Scientist: The target is a putative repeat protein (TIGR01451 family) from Dokdonella.

Target sequence: MERIDRFRRGATGALLLASLVAARLAAAGTPAALTITIDDARDFARLGGFLDYTVTLANAGGVDATGVVLANAFPPQLDPAYTTWVCLPSGVGATCTESGSGPLEDANLSIPVGNSLTWLVHAPVRVDATGESVDNAVSATWNSTTVNALDSDALVIFREGFDTPYGDGS

Starting binder: DMIIISDDELITSAEEAKELLREVLEEVEGRSFVVIFTSPAELADEVRRALEEVIEESGIEVKMLKPVSHNGYVTFYIVREAPQ

Backbone model:
């Protein structure tokens, strides 16, 4: 058994991932109250595999945020029937639903100043998925203002043995 | 810095669950991590007990979140947040 081959590793420190994304989005500032990110540390979505998304919603503003709503435009290539998620609050007073199944969604979130909420979404890619990419979009709405983030993975169609010249079993 | 460790394959026995978690716990060396394992629901009770046994043996302060059931499967999340 190839133990290392069975594990996938991603750096999920929101600060670390934000640093990599900030090379494309600009340095963190404080003008917006809430910021949201989504990333799965991959460029590709493989049929029949899993994607592990990290969604981070952080309050970099000057007031505590309450009544926040999180929504996820769940991509059709992912199977919601086998999707699970958990929420990990950071700091004292941040609140969310601890876990769920199906497309990521929550409401009545509380995110005090300087705190964040992190969701880990474990989602299978359908074996019959089609299209060029898996586009997973999340949004958070607070006081009628919405922030959005998008992660895109190229959809790759691998058959077992496809990378061999003709599949030795043909 | 939180490491996410997940498996693309289902856990098919309590023995496999123990072996995989022990391997992960050796590799993380006191870092913050989340380990994500999925098993068929019919094995979930024995897998959960196996994971709890390894957690207890390790002496590492980790939290296993409430398992998440979904369509004949159960997903386990084992979390360690390193103290500041």
């Amino acid at each position: 058994m190839e133990r290392i081959d069975r594990f996938r590793r991603g750096a999920t420190g929101a600060l670390l991932l934000a640093s990599l994304v900030a090379a494309r989005l600009a340095a963190a500032g404080t003008p917006a109250a809430l910021t949201i990110t989504i990333d799965d540390a991959r460029d590709f979505a493989r049929l029949g595999g899993f994607l592990d998304y990290t969604v981070t919603l952080a309050n970099a503003g000057g007031v505590d945020a309450t009544g926040v709503v999180l929504a996820n435009a769940f991509p059709p290539q992912l199977d919601p029937a086998y999707t699970t998620w958990v929420c990990l609050p950071s700091g004292v007073g941040a609140t969310c639903t601890e876990s769920g199944s199906g497309p990521l969604e929550d409401a009545n979130l509380s995110i005090p100043v300087g705190n964040s909420l992190t969701w880990l979404v474990h989602a299978p890619v359908r074996v019959d998925a089609t299209g060029e990419s898996v586009d997973n979009a999340v949004s958070a709405t607070w006081n009628s203002t919405t922030v959005n983030a998008l992660d895109s993975d190229a959809l790759v169609i691998f058959r077992e043995g496809f990378d061999t010249p003709y599949g030795d079993g043909s | 810095d939180m490491i996410i460790i997940s498996d693309d394959e289902l856990i098919t026995s309590a023995e496999e669950a123990k072996e995989l978690l022990r391997e992960v716990l050796e590799e993380v060396e006191g870092r913050s991590f989340v380990v994500i394992f999925t098993s068929p629901a019919e094995l979930a009770d024995e897998v959960r007990r196996a994971l709890e046994e390894v957690i207890e043996e390790s002496g590492i302060e980790v939290k296993m979140l409430k398992p998440v059931s979904h369509n004949g499967y159960v997903t386990f999340y084992i979390v360690r947040e390193a103290p500041q």

All structures and binding outcomes here are computational estimates, not measurements.

The first variant is Asn71Ser/Glu81Ala. Binder loop residue Asn71 hydrogen-bonds to the target's Ala81 backbone and touches its Tyr82; binder Glu81 makes no lasting contact. Is the predicted effect enhancing, neutral or detrimental?

Colleague: Neutral, so the starting binder remains the parent. Ser71 keeps only the Tyr82 contact, suggesting the hydrogen bond is dispensable.

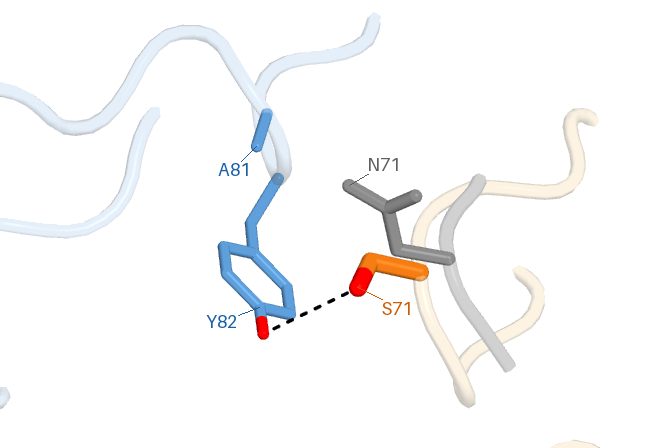
Asn71Ser beside target Ala81 and Tyr82, with the old side chain gray, the new one orange and target residues blue. These views use one predicted model apiece and draw its polar contacts as dashes; the description keeps to bonds found in a majority of the models.

Scientist: Ile4Thr/His70Phe/Thr75Met changes three strand residues. Ile4 contacts target Gly10 and Thr12, His70 target Tyr82 and Ser101, and Thr75 target Thr84. Which way does predicted binding move?

Colleague: Sharply downward. No reliable binding arrangement emerges, so the contacts cannot identify a culprit.

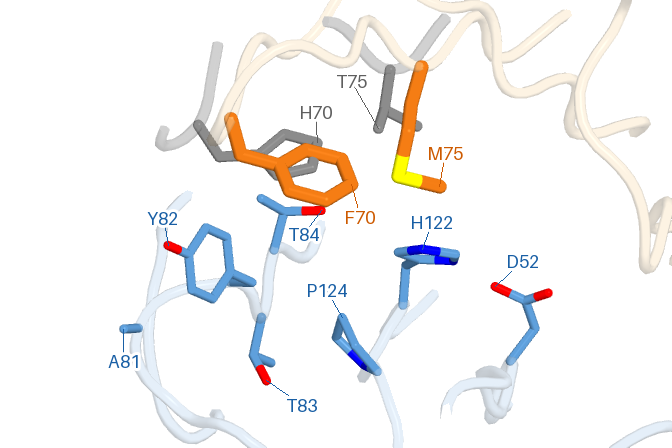
His70Phe and Thr75Met with target Tyr82 and Thr84.

Scientist: Ile4Val/His70Gln/Tyr77Trp revisits two of those sites and replaces strand residue Tyr77, which hydrogen-bonds to target Thr84 and touches target Val86. How is binding affected?

Colleague: Positively, by prediction, and this becomes the parent. Val4 only grazes the target, Gln70 hydrogen-bonds to the backbone of target Pro80, Ala81 and Thr83, and Trp77 spans target Thr84, Trp85, Val86, Leu120 and His122. The larger ring may bury more surface, though no substitution is isolated.

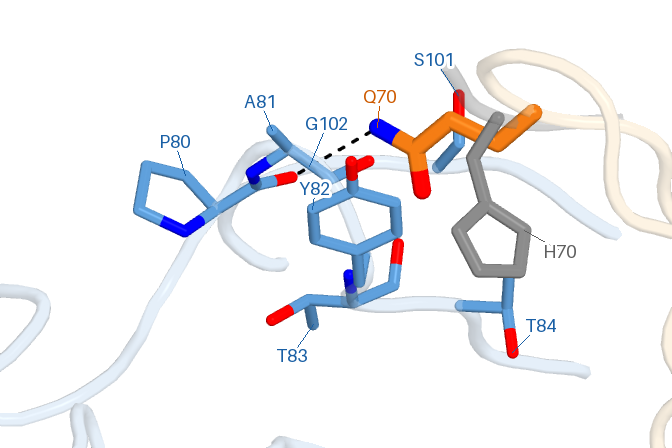
His70Gln with target Pro80 through Thr84.

Scientist: Ser6Ala/Gln70Arg replaces that glutamine and first-strand Ser6, which touches target Phe50 and hydrogen-bonds to target Asp52. If I order it, should I expect better or worse binding than the parent?

Colleague: Worse; predicted binding drops. Ala6 touches Asp52 without bonding, Arg70 trades the bond to target Thr83 for one to Ser101, and binder Trp77 loses target His122. Removing the serine hydroxyl may contribute.

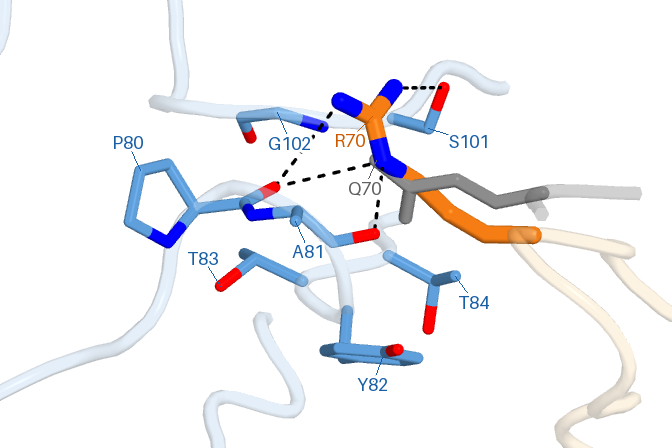
Gln70Arg with target Pro80, Ala81, Thr83 and Ser101.

Scientist: Binder loop residue Glu9 forms salt bridges with target Arg3 and Arg6, while helical Leu20 rests against target Arg3, Ile4 and Phe7. Does Glu9Gln/Leu20Ile help or hurt?

Colleague: It hurts predicted binding. Both new residues disengage, the binder shifts, and its Val24 and Phe37 leave target Phe7. Charge pairing and nonpolar packing probably hold this region together.

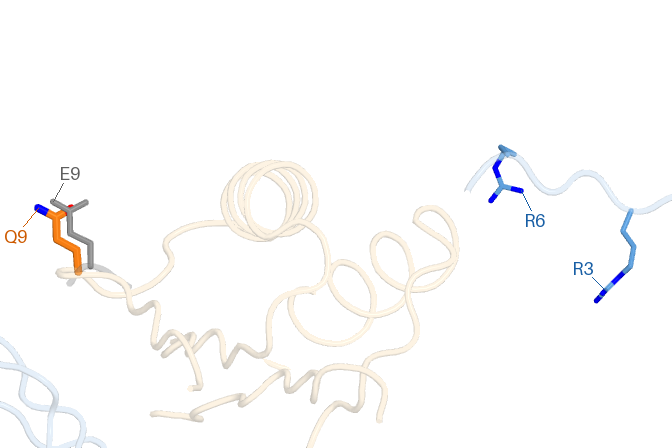
Glu9Gln with target Arg3 and Arg6.

Scientist: Glu9Lys/Trp77Glu replaces the same salt-bridging glutamate and the tryptophan covering target Val86 and Leu120. How would you classify its effect on affinity?

Colleague: Strongly detrimental in the prediction, with no dependable placement. Lysine plausibly repels the target's arginines, while glutamate puts charge against a largely nonpolar patch.

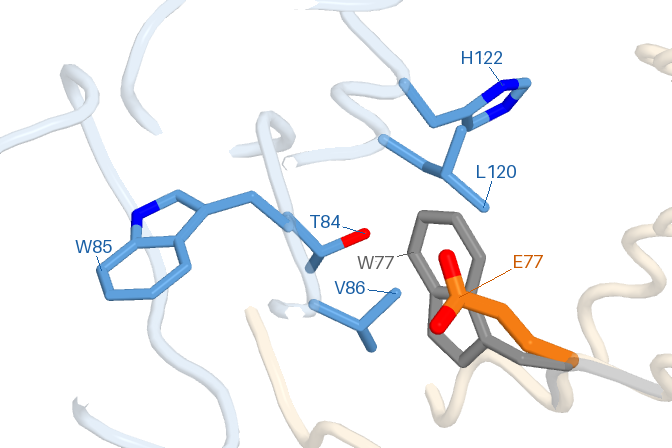
Trp77Glu, overlaid on the parent's pose, with target Trp85, Val86 and Leu120.

Scientist: Ser6Glu/Gln70Glu alters the binder's hydrogen-bond partners for target Asp52 and the target backbone around Ala81. In which direction does binding go?

Colleague: Steeply downward, as computed, and the arrangement is uncertain. Glu6 may repel Asp52, and Glu70 lacks the amide that lets glutamine donate hydrogen bonds to backbone carbonyls.

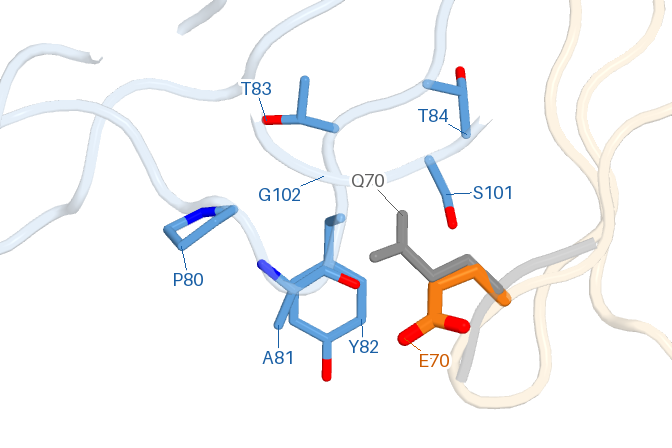
Gln70Glu, overlaid on the parent's pose, with target Pro80, Ala81 and Thr83.

Scientist: Next is Asp7Lys/Phe37Asp/Asn71Phe. Strand residues Asp7 and Phe37 touch target Phe7, Asp7 also pairs with target Arg3 and Arg6, and Asn71 bonds to target Ala81. How is binding affected?

Colleague: Very negatively, by prediction, with no convincing complex. Reversing a charge near arginines and putting an acid against an aromatic ring could both be costly.

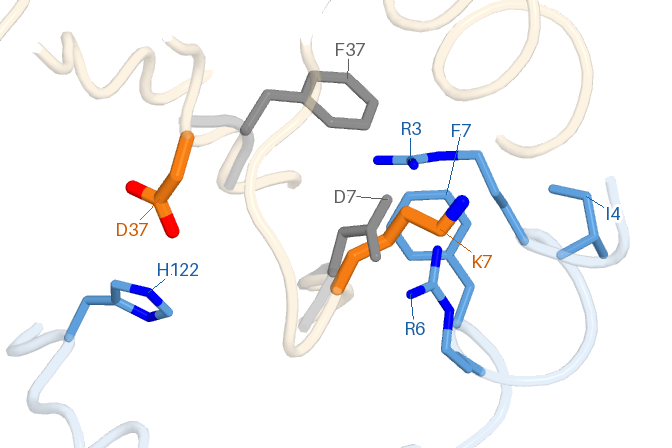
Asp7Lys and Phe37Asp, overlaid on the parent's pose, with target Arg3, Arg6 and Phe7.

Scientist: Val68Ile/Gln70Glu changes a strand valine resting on target Thr84, plus the backbone-bonding glutamine. Would I be ordering a better or worse binder?

Colleague: One predicted to be far worse, without a trustworthy placement. Both variants containing Glu70 fare badly, which casts suspicion on that charge, although neither isolates it.

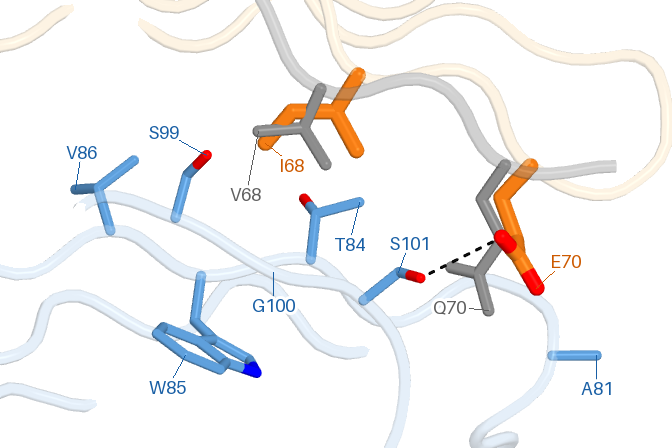
Val68Ile and Gln70Glu with target Ala81, Thr84 and Ser101.

Scientist: In the parent, Val4 grazes target Gly10, Asp52 and Thr54, loop residue Val62 has no stable contact, and Trp77 covers its broad patch. Does Val4Ile/Val62Leu/Trp77Tyr help or hurt?

Colleague: It hurts modelled binding. Binder Ile4 only brushes the target and Leu62 stays clear. Tyr77 bonds to target Thr84 and touches Val86 but misses Trp85, Leu120 and His122, suggesting tryptophan's reach matters.

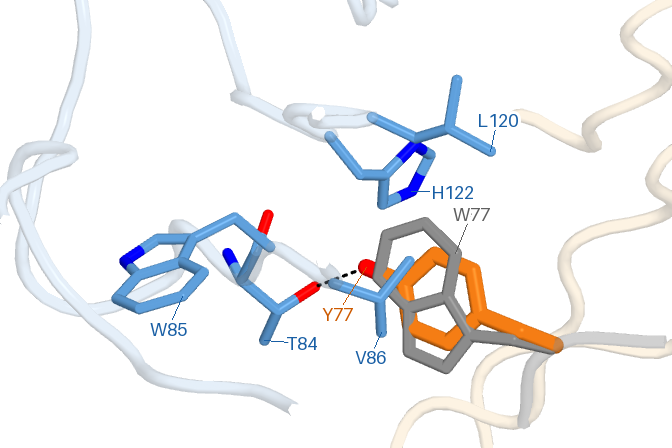
Trp77Tyr with target Thr84, Trp85, Val86, Leu120 and His122.

Scientist: Arg31Tyr/Gln70Ile replaces a loop arginine with no lasting target contact and the glutamine bonded to target Pro80, Ala81 and Thr83. Enhancing, neutral or detrimental?

Colleague: Strongly enhancing for predicted affinity, making this the parent. Ile70 lies against target Ala81, Tyr82, Thr84 and Ser101, and binder Thr75 regains target Thr84. A snug nonpolar fit may outweigh the lost hydrogen bonds. Tyr31 stays off the target, but could contribute indirectly.

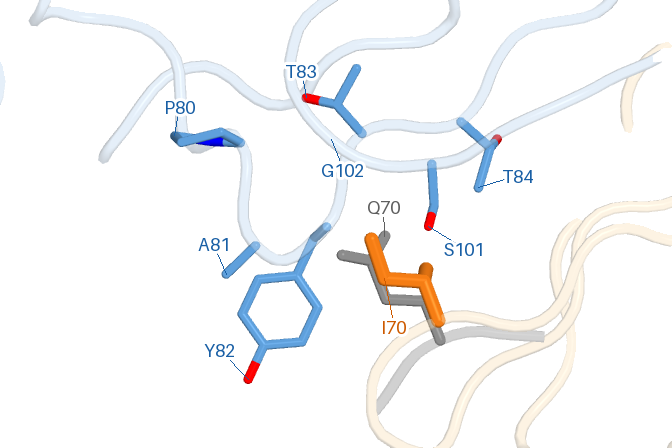
Gln70Ile with target Ala81, Tyr82, Thr84 and Ser101.

Scientist: Ile5Pro/Ser69Thr changes two strand residues: Ile5 touches target Phe7 and Arg9, and Ser69 skims target Ser101. Which way does binding move?

Colleague: Far downward, in the prediction. Thr69 still skims Ser101, but the binder shifts, Pro5 meets target Asp52, and binder Ser6 loses its bond there. Proline lacks a backbone NH and probably distorts the strand that pairs with the target.

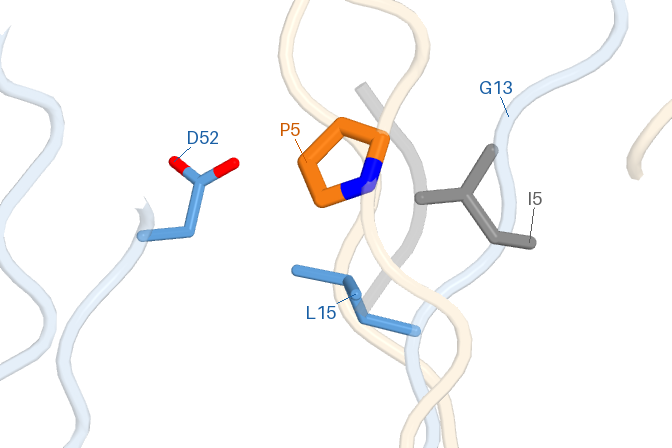
Ile5Pro with target Gly13, Leu15 and Asp52, the parent overlaid on the new pose.

Scientist: Asp8Glu/Met64Leu changes two loop residues. Asp8 forms salt bridges with target Arg8 and Arg46; Met64 has no persistent contact. How is binding affected?

Colleague: Positively, as modelled, and this becomes the parent. Glu8 keeps both bridges, packs against target Arg8 and, like binder Leu10, gains a backbone hydrogen bond to target Arg6. The longer acid may let the loop settle while preserving charge pairing. Leu64 stays clear, though its share is unresolved.

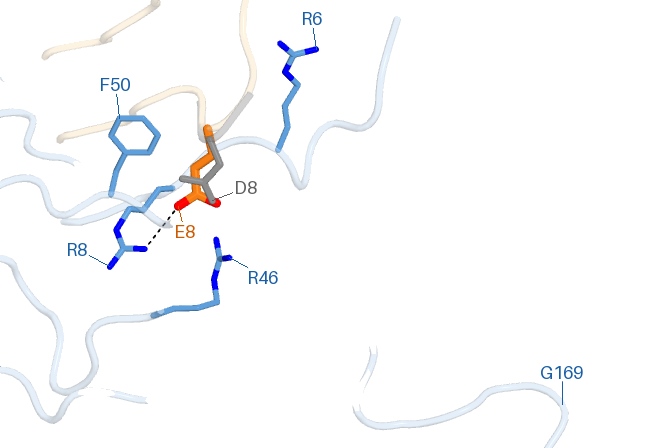
Asp8Glu with target Arg6, Arg8 and Arg46.

Scientist: Ser6Lys/Leu10Glu/Thr75Ala changes three hydrogen-bonding residues: Ser6 bonds to target Arg8 and Asp52, Leu10 to target Arg6, and Thr75 to target Thr84. Before I order it, is it better or worse?

Colleague: Much worse; expected binding falls. Lys6 and Ala75 touch target Asp52 and Thr84, respectively, without bonding. Glu10 disengages, and binder Met2 loses target Thr12. Lysine may be too long here despite its complementary charge, loosening the strand pairing.

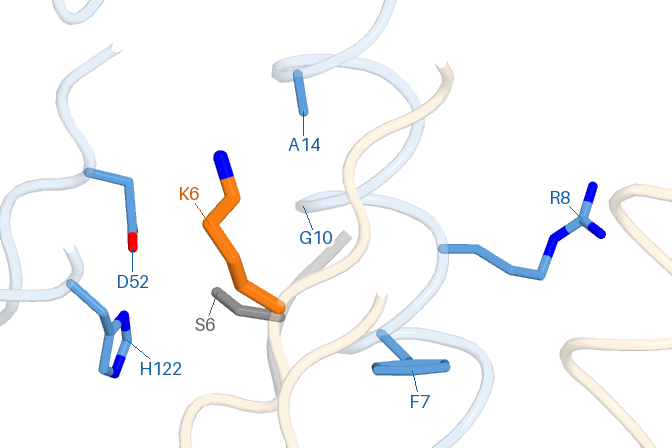
Ser6Lys with target Arg8 and Asp52.

Scientist: Tyr73Gln/Trp77Pro alters the binder's fourth strand, where Tyr73 leans on target Tyr82 and Trp77 reaches from target Thr84 across to His122. Does it help or hurt?

Colleague: It hurts predicted binding badly. Gln73 still touches Tyr82, but Pro77 keeps only target Val86. Lost aromatic coverage and a disturbed strand are plausible causes.

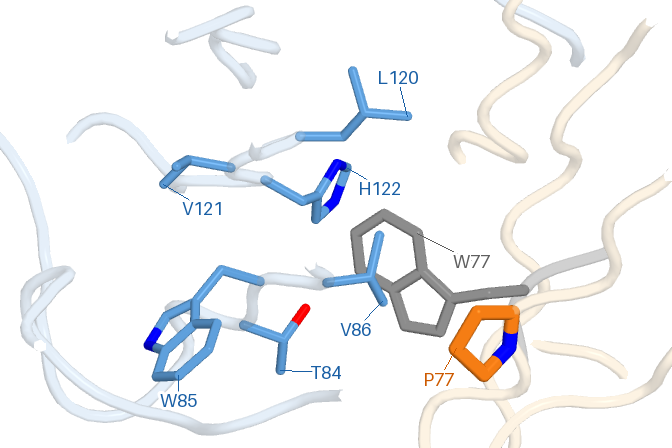
Trp77Pro with target Trp85, Val86, Leu120 and His122.

Scientist: Which design comes out best overall?

Colleague: The one carrying Ile4Val/Asp8Glu/Arg31Tyr/Met64Leu/His70Ile/Tyr77Trp, predicted to bind far better than the start.

Its sequence: DMIVISDEELITSAEEAKELLREVLEEVEGYSFVVIFTSPAELADEVRRALEEVIEESGIEVKLLKPVSINGYVTFWIVREAPQ

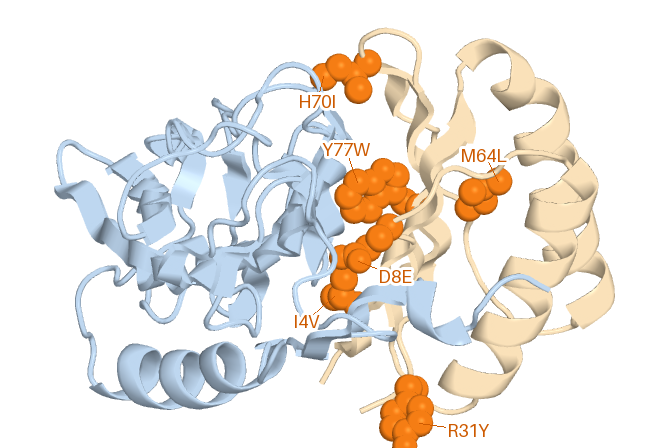
The final complex, with the target pale blue, the binder pale orange and side chains that differ from the start as orange spheres.

Scientist: What does this target want from a binder?

Colleague: The predictions favor an intact first strand pairing with the backbone of target Arg8, Gly10 and Thr12, with a small hydroxyl at binder position 6 for target Asp52. They favor acids at binder positions 7 to 9, facing target Arg6, Arg8 and Arg46, and nonpolar Ile5, Leu20, Val24 and Phe37 around target Phe7. Further along the binder, they prefer isoleucine at 70 against target Tyr82 and tryptophan at 77 across target Trp85, Val86, Leu120 and His122.

Because substitutions come in groups, each preference is an inference. With that caution, the predictions argue against proline in the contacting strands, lysine facing the target's arginines, and charged side chains at binder positions 6, 37, 70 and 77.